# Designing a minibinder against the UPF0122 protein GX939_01455

Target, the UPF0122 protein GX939_01455 from a Clostridiaceae bacterium: MNEVQVQMQDDRTRWCLLLDYYGALLSRQQHEALKHYVEDDLSLSEIGDLLKISRQGVHDLIRRATCRLSSYEERLGLVQRDQEMYDTLCHASRALDEGEHDVVERDLQTLAHIIGLGTLKLI

Starting minibinder: PLLLRFEVKRRFAAAEEETEERIEALADASDADDDDDDDDPPGDGGGPEEAIRRIARWRQRRREFFEIFLRLLERFLRR

The two are predicted to dock like this:
Amino acid sequence: MNEVQVQMQDDRTRWCLLLDYYGALLSRQQHEALKHYVEDDLSLSEIGDLLKISRQGVHDLIRRATCRLSSYEERLGLVQRDQEMYDTLCHASRALDEGEHDVVERDLQTLAHIIGLGTLKLI
Amino acid sequence: PLLLRFEVKRRFAAAEEETEERIEALADASDADDDDDDDDPPGDGGGPEEAIRRIARWRQRRREFFEIFLRLLERFLRR
Repeated sequence: MNEVQVQMQDDRTRWCLLLDYYGALLSRQQHEALKHYVEDDLSLSEIGDLLKISRQGVHDLIRRATCRLSSYEERLGLVQRDQEMYDTLCHASRALDEGEHDVVERDLQTLAHIIGLGTLKLI
Repeated sequence: PLLLRFEVKRRFAAAEEETEERIEALADASDADDDDDDDDPPGDGGGPEEAIRRIARWRQRRREFFEIFLRLLERFLRR
């Protein structure tokens, strides 16, 4: 219990992001419990009242939800890949505007790798 | 540059299909191994048909990034 609260407070933004990417893969109750906890800032008891289950039941739902979200990201890496892609796109766009064409070419190869295209033949 | 554009789109579709297969396999494994009784009410959020619908939403996000990538590539090649 204490560890769950500490994790949620330290990574609330991350849990919201993981819910956005993978929340649909959770059971309905797991999704609802975690969403209430991180987005609505409800206590376990308040969530229990809403879901008509015990406080311990809510705790177990949240524990399973966070475990599954972490596992999905470890196996698929979709959040990390999208973040890297966005950062690289921004970098390449700026480099192109500034005429740094060697940088743009390098960034395009990085992007191709991130999205699974392999090496591009740009010449 | 038109031939490169078509080749890149073909490779993207193949990579997208591979990722979709991984997501579907993960969702199927979760359903098969998810025998948790501590939730008490039965969950309905993980069937294969639901996983396929969720893949479609993820696919749209990836396609949006890919279109931005294509525009950047075309700007670079046009210089």

All structures and binding effects here are computed predictions, not experimental findings.

## Design 1

Q: The template, meaning the best design so far, is initially the starting binder. Its loop residue Gly45 grazes the target around Arg28, and Phe66 in helix 2 brushes target Ile115 and Leu117. Is G45M+F66Y neutral for predicted binding?

A: No, it is detrimental, and the template stays. Neither Met45 nor Tyr66 holds a steady target contact. The loop may need glycine's flexibility, but the effects of the swaps cannot be separated.

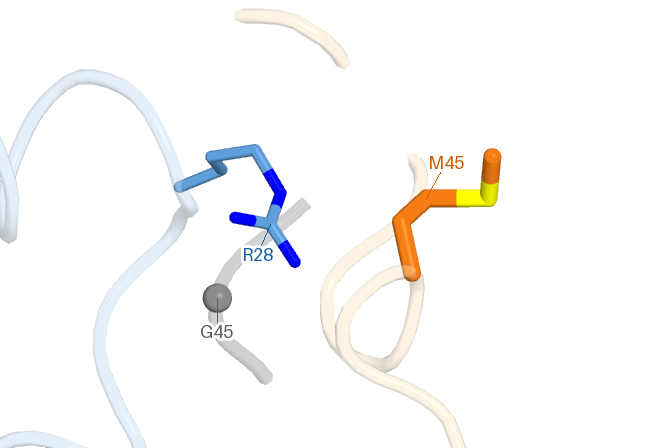
G45M near target Arg28, with the old binder laid onto the new pose, the old residue gray, the new one orange and the target blue. These views use one predicted model apiece and draw its polar contacts as dashes; the text counts only contacts that most of the models share.

## Design 2

Q: Binder Arg22, in helix 1, hydrogen-bonds to the target's Arg75 backbone, rests on Leu76 and sits near the like-charged Arg81. Binder Arg54, in helix 2, touches target Ala24. Where is R22A+R54E predicted to land relative to the template?

A: On par, and neither swap is kept. Ala22 only skims target Leu76, while Glu54 still meets Ala24. Relief from charge repulsion may offset the lost hydrogen bond.

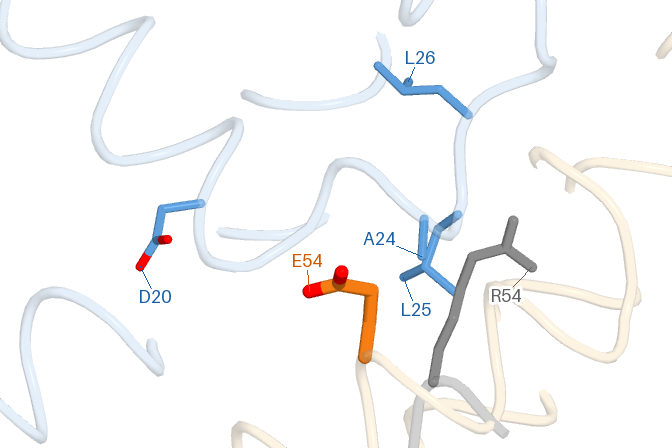
R54E with target Asp20, Ala24, Leu25 and Leu26.

## Design 3

Q: Binder Trp58, in helix 2, leans on target Leu78. With W58H as the only difference, would predicted binding remain the same?

A: No, it would increase, so W58H enters the template. His58 still meets target Leu78, leaving the gain unexplained by contacts. A smaller, more polar ring may simply fit better here.

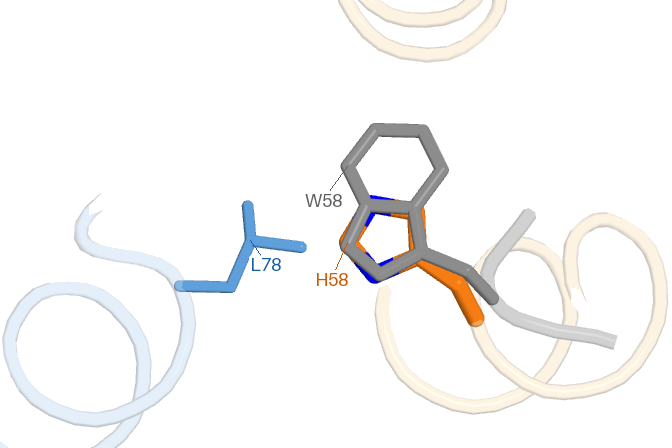
W58H beside target Leu78.

## Design 4

Q: Binder Ala15, in helix 1, lies against target Gly116. Is predicted binding gained or reduced with A15V?

A: Reduced, so alanine stays. Val15 meets target Ile115 instead, and binder Arg11 loses its hydrogen bond to the target's Leu117 backbone. The branched side chain probably disturbs a close approach that alanine's methyl group allows.

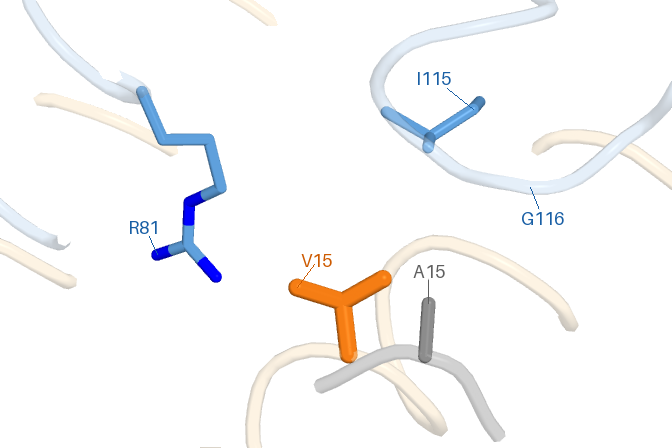
A15V with target Arg81, Ile115 and Gly116.

## Design 5

Q: Binder Ile23, in helix 1, contacts target Leu78. Binder Arg61, in helix 2, forms salt bridges with target Asp20 and Asp82 and lies against Tyr21. Would I regret ordering I23S+R61L?

A: Probably: predicted binding gets far worse, and the pair is dropped. Ser23 only brushes target Leu76 and Leu78, and Leu61 hardly reaches Tyr21 and Asp82. The likely cost is losing a hydrophobic contact and charge pairing together.

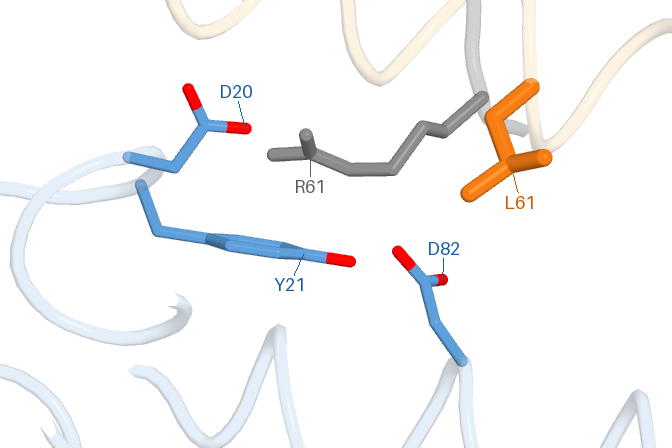
R61L with target Asp20, Tyr21 and Asp82.

## Design 6

Q: Binder Arg11, in helix 1, rests on target Leu117 and hydrogen-bonds to its backbone. Is R11L expected to be neutral for binding?

A: No, it is predicted to be strongly detrimental, so arginine stays. Leu11 still touches target Leu117, but its side chain cannot donate a hydrogen bond. That bond, perhaps with arginine's charge, appears to supply something hydrophobic contact cannot.

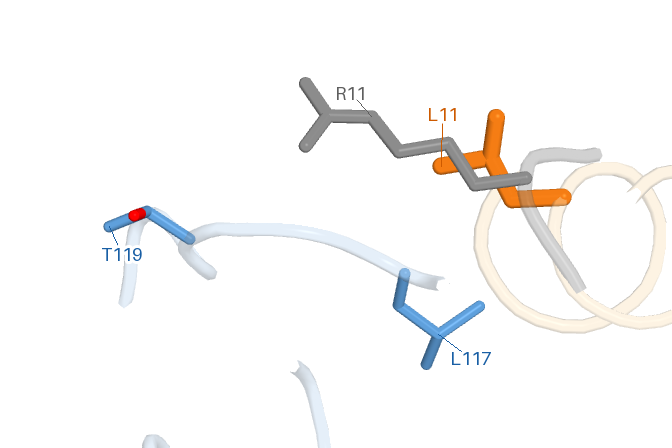
R11L with target Leu117 and Thr119.

## Design 7

Q: Binder Arg62, in helix 2, hydrogen-bonds to the target's Ile115 backbone and sits near its Arg81. Where does R62K land relative to the template?

A: Below it in predicted binding, so the swap is discarded. Lys62 keeps a positive charge near target Arg81 but loses the hydrogen bond. It plausibly bears the repulsion without the compensation.

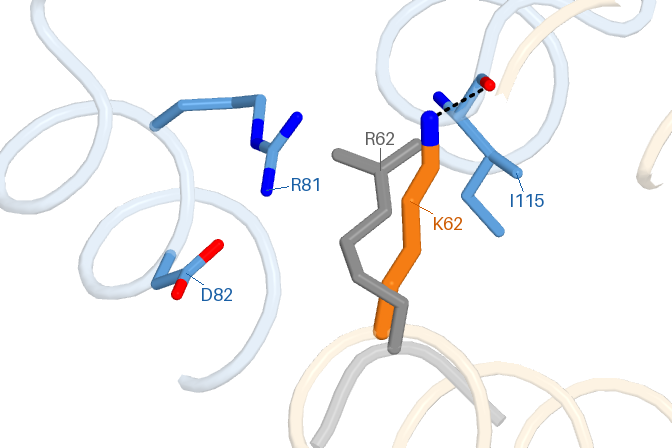
R62K with target Arg81, Asp82 and Ile115.

## Design 8

Q: Binder Asp34, in the loop, grazes target Gln30 and Arg68, while Ile55 in helix 2 has no lasting target contact. If D34N+I55T were the only change, would predicted binding hold level?

A: No, it would rise, and both swaps join the template. Asn34 only skims target Arg68, and Thr55 finds no steady partner, so direct contacts do not explain the gain. The effect may be indirect: some contacts lapse, while binder Thr19, Ile23 and Leu26 settle against target Leu78, Tyr21 and Tyr22, respectively.

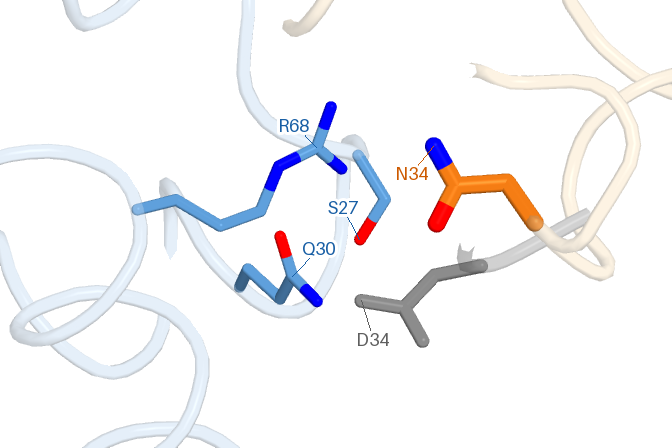
D34N with target Ser27, Gln30 and Arg68, the old binder laid onto the new pose.

## Design 9

Q: Binder Arg11 hydrogen-bonds to the target's Leu117 backbone. Further along helix 1, Leu26 nestles among target Tyr22, Leu25, Tyr72, Arg75 and Leu76. Does R11Q+L26P raise or reduce predicted binding?

A: It reduces it, and the template stands. Gln11 merely brushes target Leu117, Pro26 has no steady contact, and the binder shifts on the target. Proline may distort the helix, though the lost Arg11 bond could also be responsible.

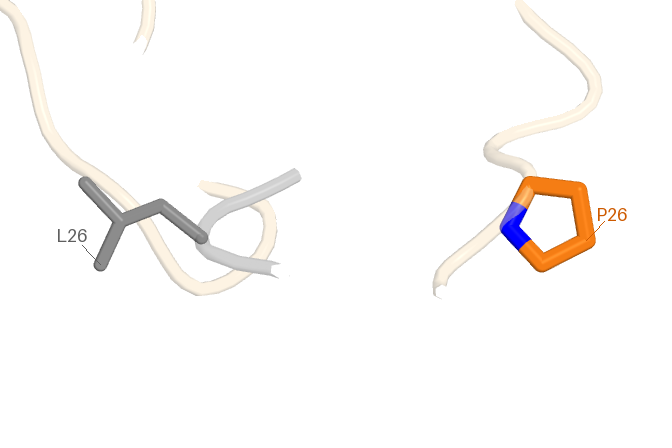
L26P with the old binder laid onto the new pose and no target residue close enough to draw.

## Design 10

Q: Binder Ser30, in helix 1, has no stable target contact, while Arg57 in helix 2 forms salt bridges with target Asp20 and Glu39. Is S30A+R57K an order I would regret?

A: Probably, since modelled binding gets worse, and neither swap is kept. Ala30 gains contact with target Leu25, but Lys57 holds neither salt bridge. Lysine may span the acidic pair less well, although Ala30 or the rearranged helix 1 contacts could also matter.

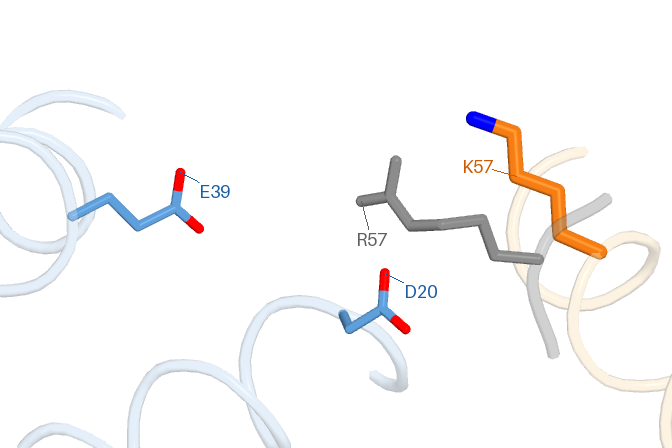
R57K with target Asp20 and Glu39.

## Design 11

Q: Binder Arg61 now touches target Leu17 and pairs with Asp20. Is R61L alone neutral for predicted binding?

A: No, it is detrimental, so Arg61 remains. Leu61 makes only glancing contact with target Tyr21 and Asp82. This acidic neighborhood seems to favor a long, positive side chain, suggesting that R61L also contributes to the loss in design 5.

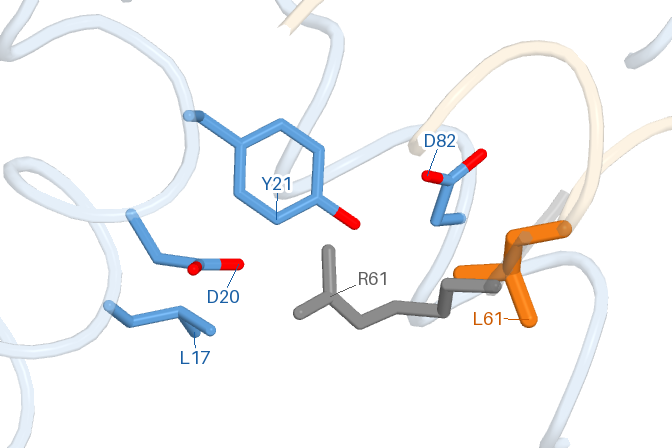
R61L with target Leu17, Asp20, Tyr21 and Asp82.

## Design 12

Q: Binder Phe65, in helix 2, sits against target Asp82, Met85, Tyr86 and Leu89. Where does F65M land against the template?

A: About level in predicted binding, and phenylalanine is retained. Met65 reaches the same target residues. The patch appears to accept a flexible hydrophobic chain as readily as an aromatic ring.

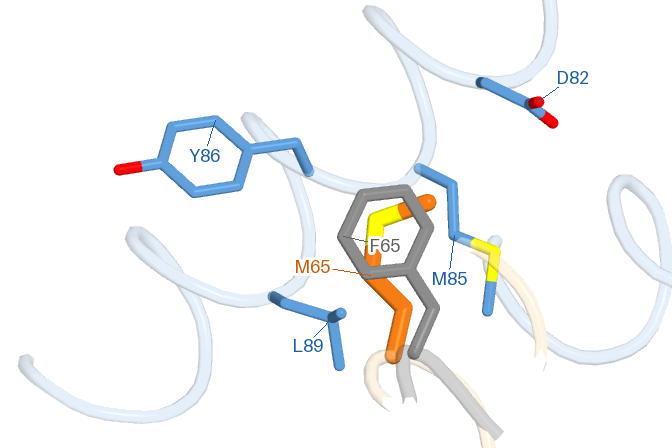
F65M with target Asp82, Met85, Tyr86 and Leu89.

## Design 13

Q: In binder helix 1, Val8 just reaches target Leu117 and Leu120, while Thr19 touches target Leu78 and hydrogen-bonds to Arg81. Would V8L+T19I leave predicted binding the same?

A: No, it would increase it, and both swaps enter the template. Leu8 now rests against both target leucines, and Ile19 keeps the Leu78 contact without the hydrogen bond. The binder's loop also gains contacts with target Ser27, Gln29 and Arg64. Fuller hydrophobic packing is a likely reason, though neither swap can take sole credit.

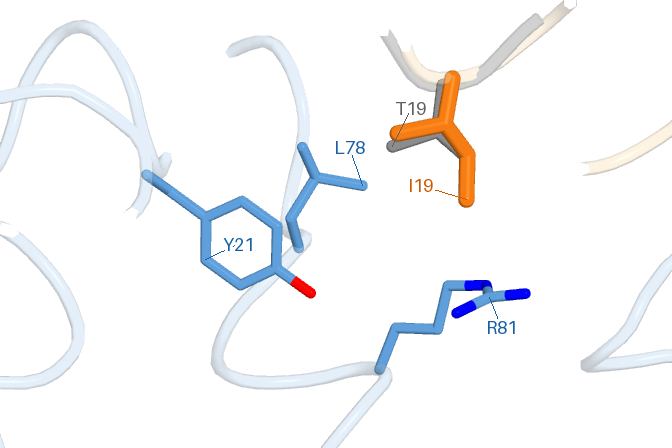
T19I with target Tyr21, Leu78 and Arg81.

## Design 14

Q: Binder Arg57 now pairs with target Asp20 but no longer with Glu39. Is predicted binding gained or reduced with R57K alone?

A: Neither: it is about unchanged, and the template stays. Lys57 trades the salt bridge for a backbone hydrogen bond with target Asp20. The contrast with design 10 may reflect the absence of S30A, or the fact that there is no Glu39 bridge left to lose.

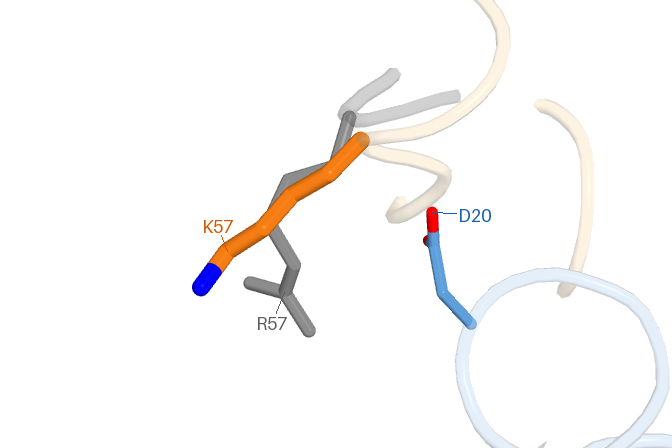
R57K beside target Asp20.

## Design 15

Q: Binder Leu8 lies against target Leu117 and Leu120, and binder His58 now rests on target Tyr21. Would I regret ordering L8W+H58Y?

A: Probably, because predicted binding falls sharply, and both swaps are discarded. Trp8 keeps target Leu120 but loses Leu117, Tyr58 still meets Tyr21, and the binder's loop loses contacts with target Arg64 and Ser27. Extra bulk at either position may unsettle the fit.

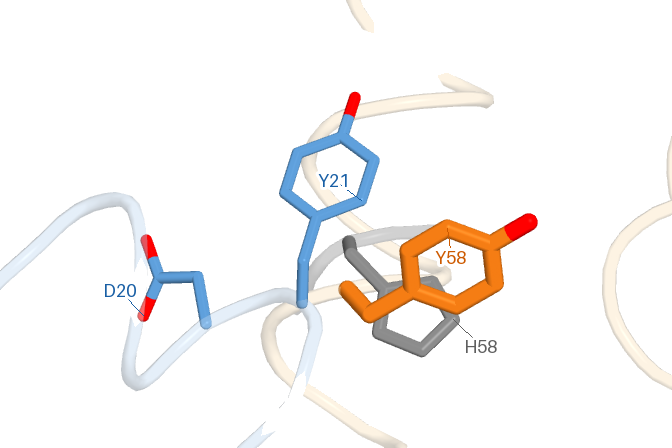
H58Y with target Asp20 and Tyr21.

## Design 16

Q: Binder Phe12, in helix 1, contacts target Ile115, and Gly46 in the binder's loop grazes target His31. Is F12Y+G46R neutral for predicted binding?

A: Yes, roughly neutral, and the pair is not adopted. Tyr12 keeps the Ile115 contact, and Arg46 brushes target Ala24. The loop loses backbone hydrogen bonds to target Leu25 and Leu26, which suggests that they add little or that their loss is offset.

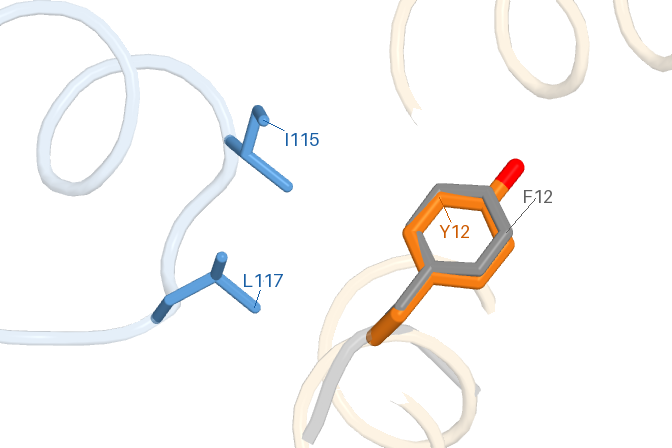
F12Y with target Ile115 and Leu117.

## Design 17

Q: Binder Lys9, in helix 1, makes no steady target contact. Where does K9R land relative to the template?

A: On par in predicted binding, so lysine stays. Arg9 also finds no partner, and binder Asp37 loses its salt bridge to target Arg64 at no evident cost. Keeping the same charge away from the interface probably changes little.

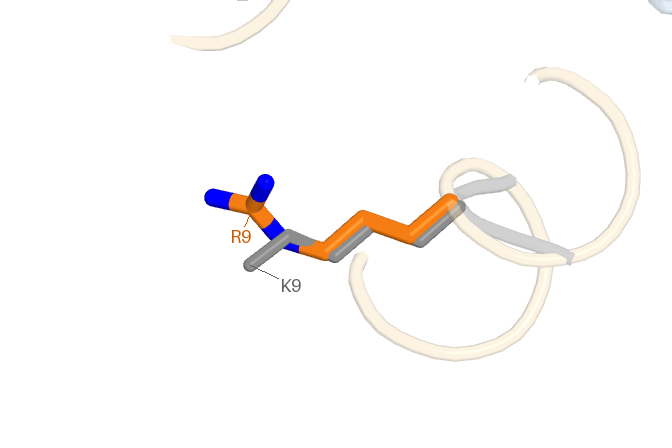
K9R, with no target residue close enough to draw.

## What the predictions favor

The best overall is design 13, which carries V8L+T19I+D34N+I55T+W58H. It is predicted to bind far better than the start, with a confidently modelled interface.

Final sequence: PLLLRFELKRRFAAAEEEIEERIEALADASDADNDDDDDDPPGDGGGPEEAIRRTARHRQRRREFFEIFLRLLERFLRR

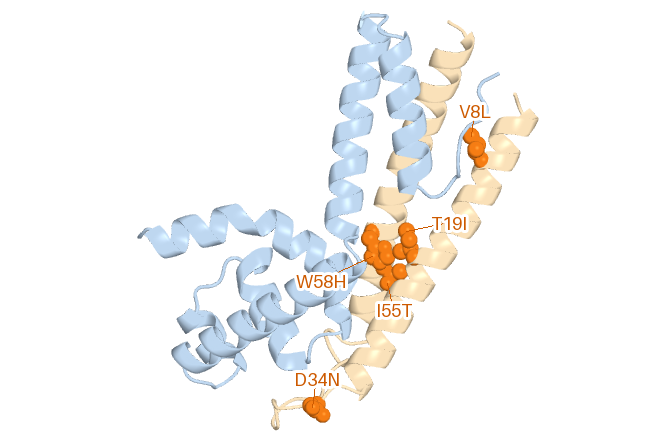
The final complex, with the target pale blue, the binder pale orange and side chains that differ from the start as orange spheres.

On binder helix 1, the predictions favor hydrophobic side chains sized to their sites: Leu8 against target Leu117 and Leu120, an aromatic residue at 12 against Ile115, and small Ala15 against Gly116. Binder Ile19 and Ile23 cover target Leu78, and binder Leu26 fills the patch around target Tyr72. Binder Arg11, bonded to the target's Leu117 backbone, is the clearest single requirement.

On helix 2, they favor histidine over tryptophan at 58, Arg61 facing target Asp20 and Asp82, and arginine over lysine at 62. Position 65 accepts phenylalanine or methionine. Binder Phe69, Leu73 and Phe76 cover the hydrophobic surface around target Leu108, though no swap tests them.

The predictions argue against leucine at binder position 11 or 61, and against valine at 15. Serine at 23, proline at 26, tryptophan at 8 and tyrosine at 58 also look best avoided, although each is seen only alongside another swap.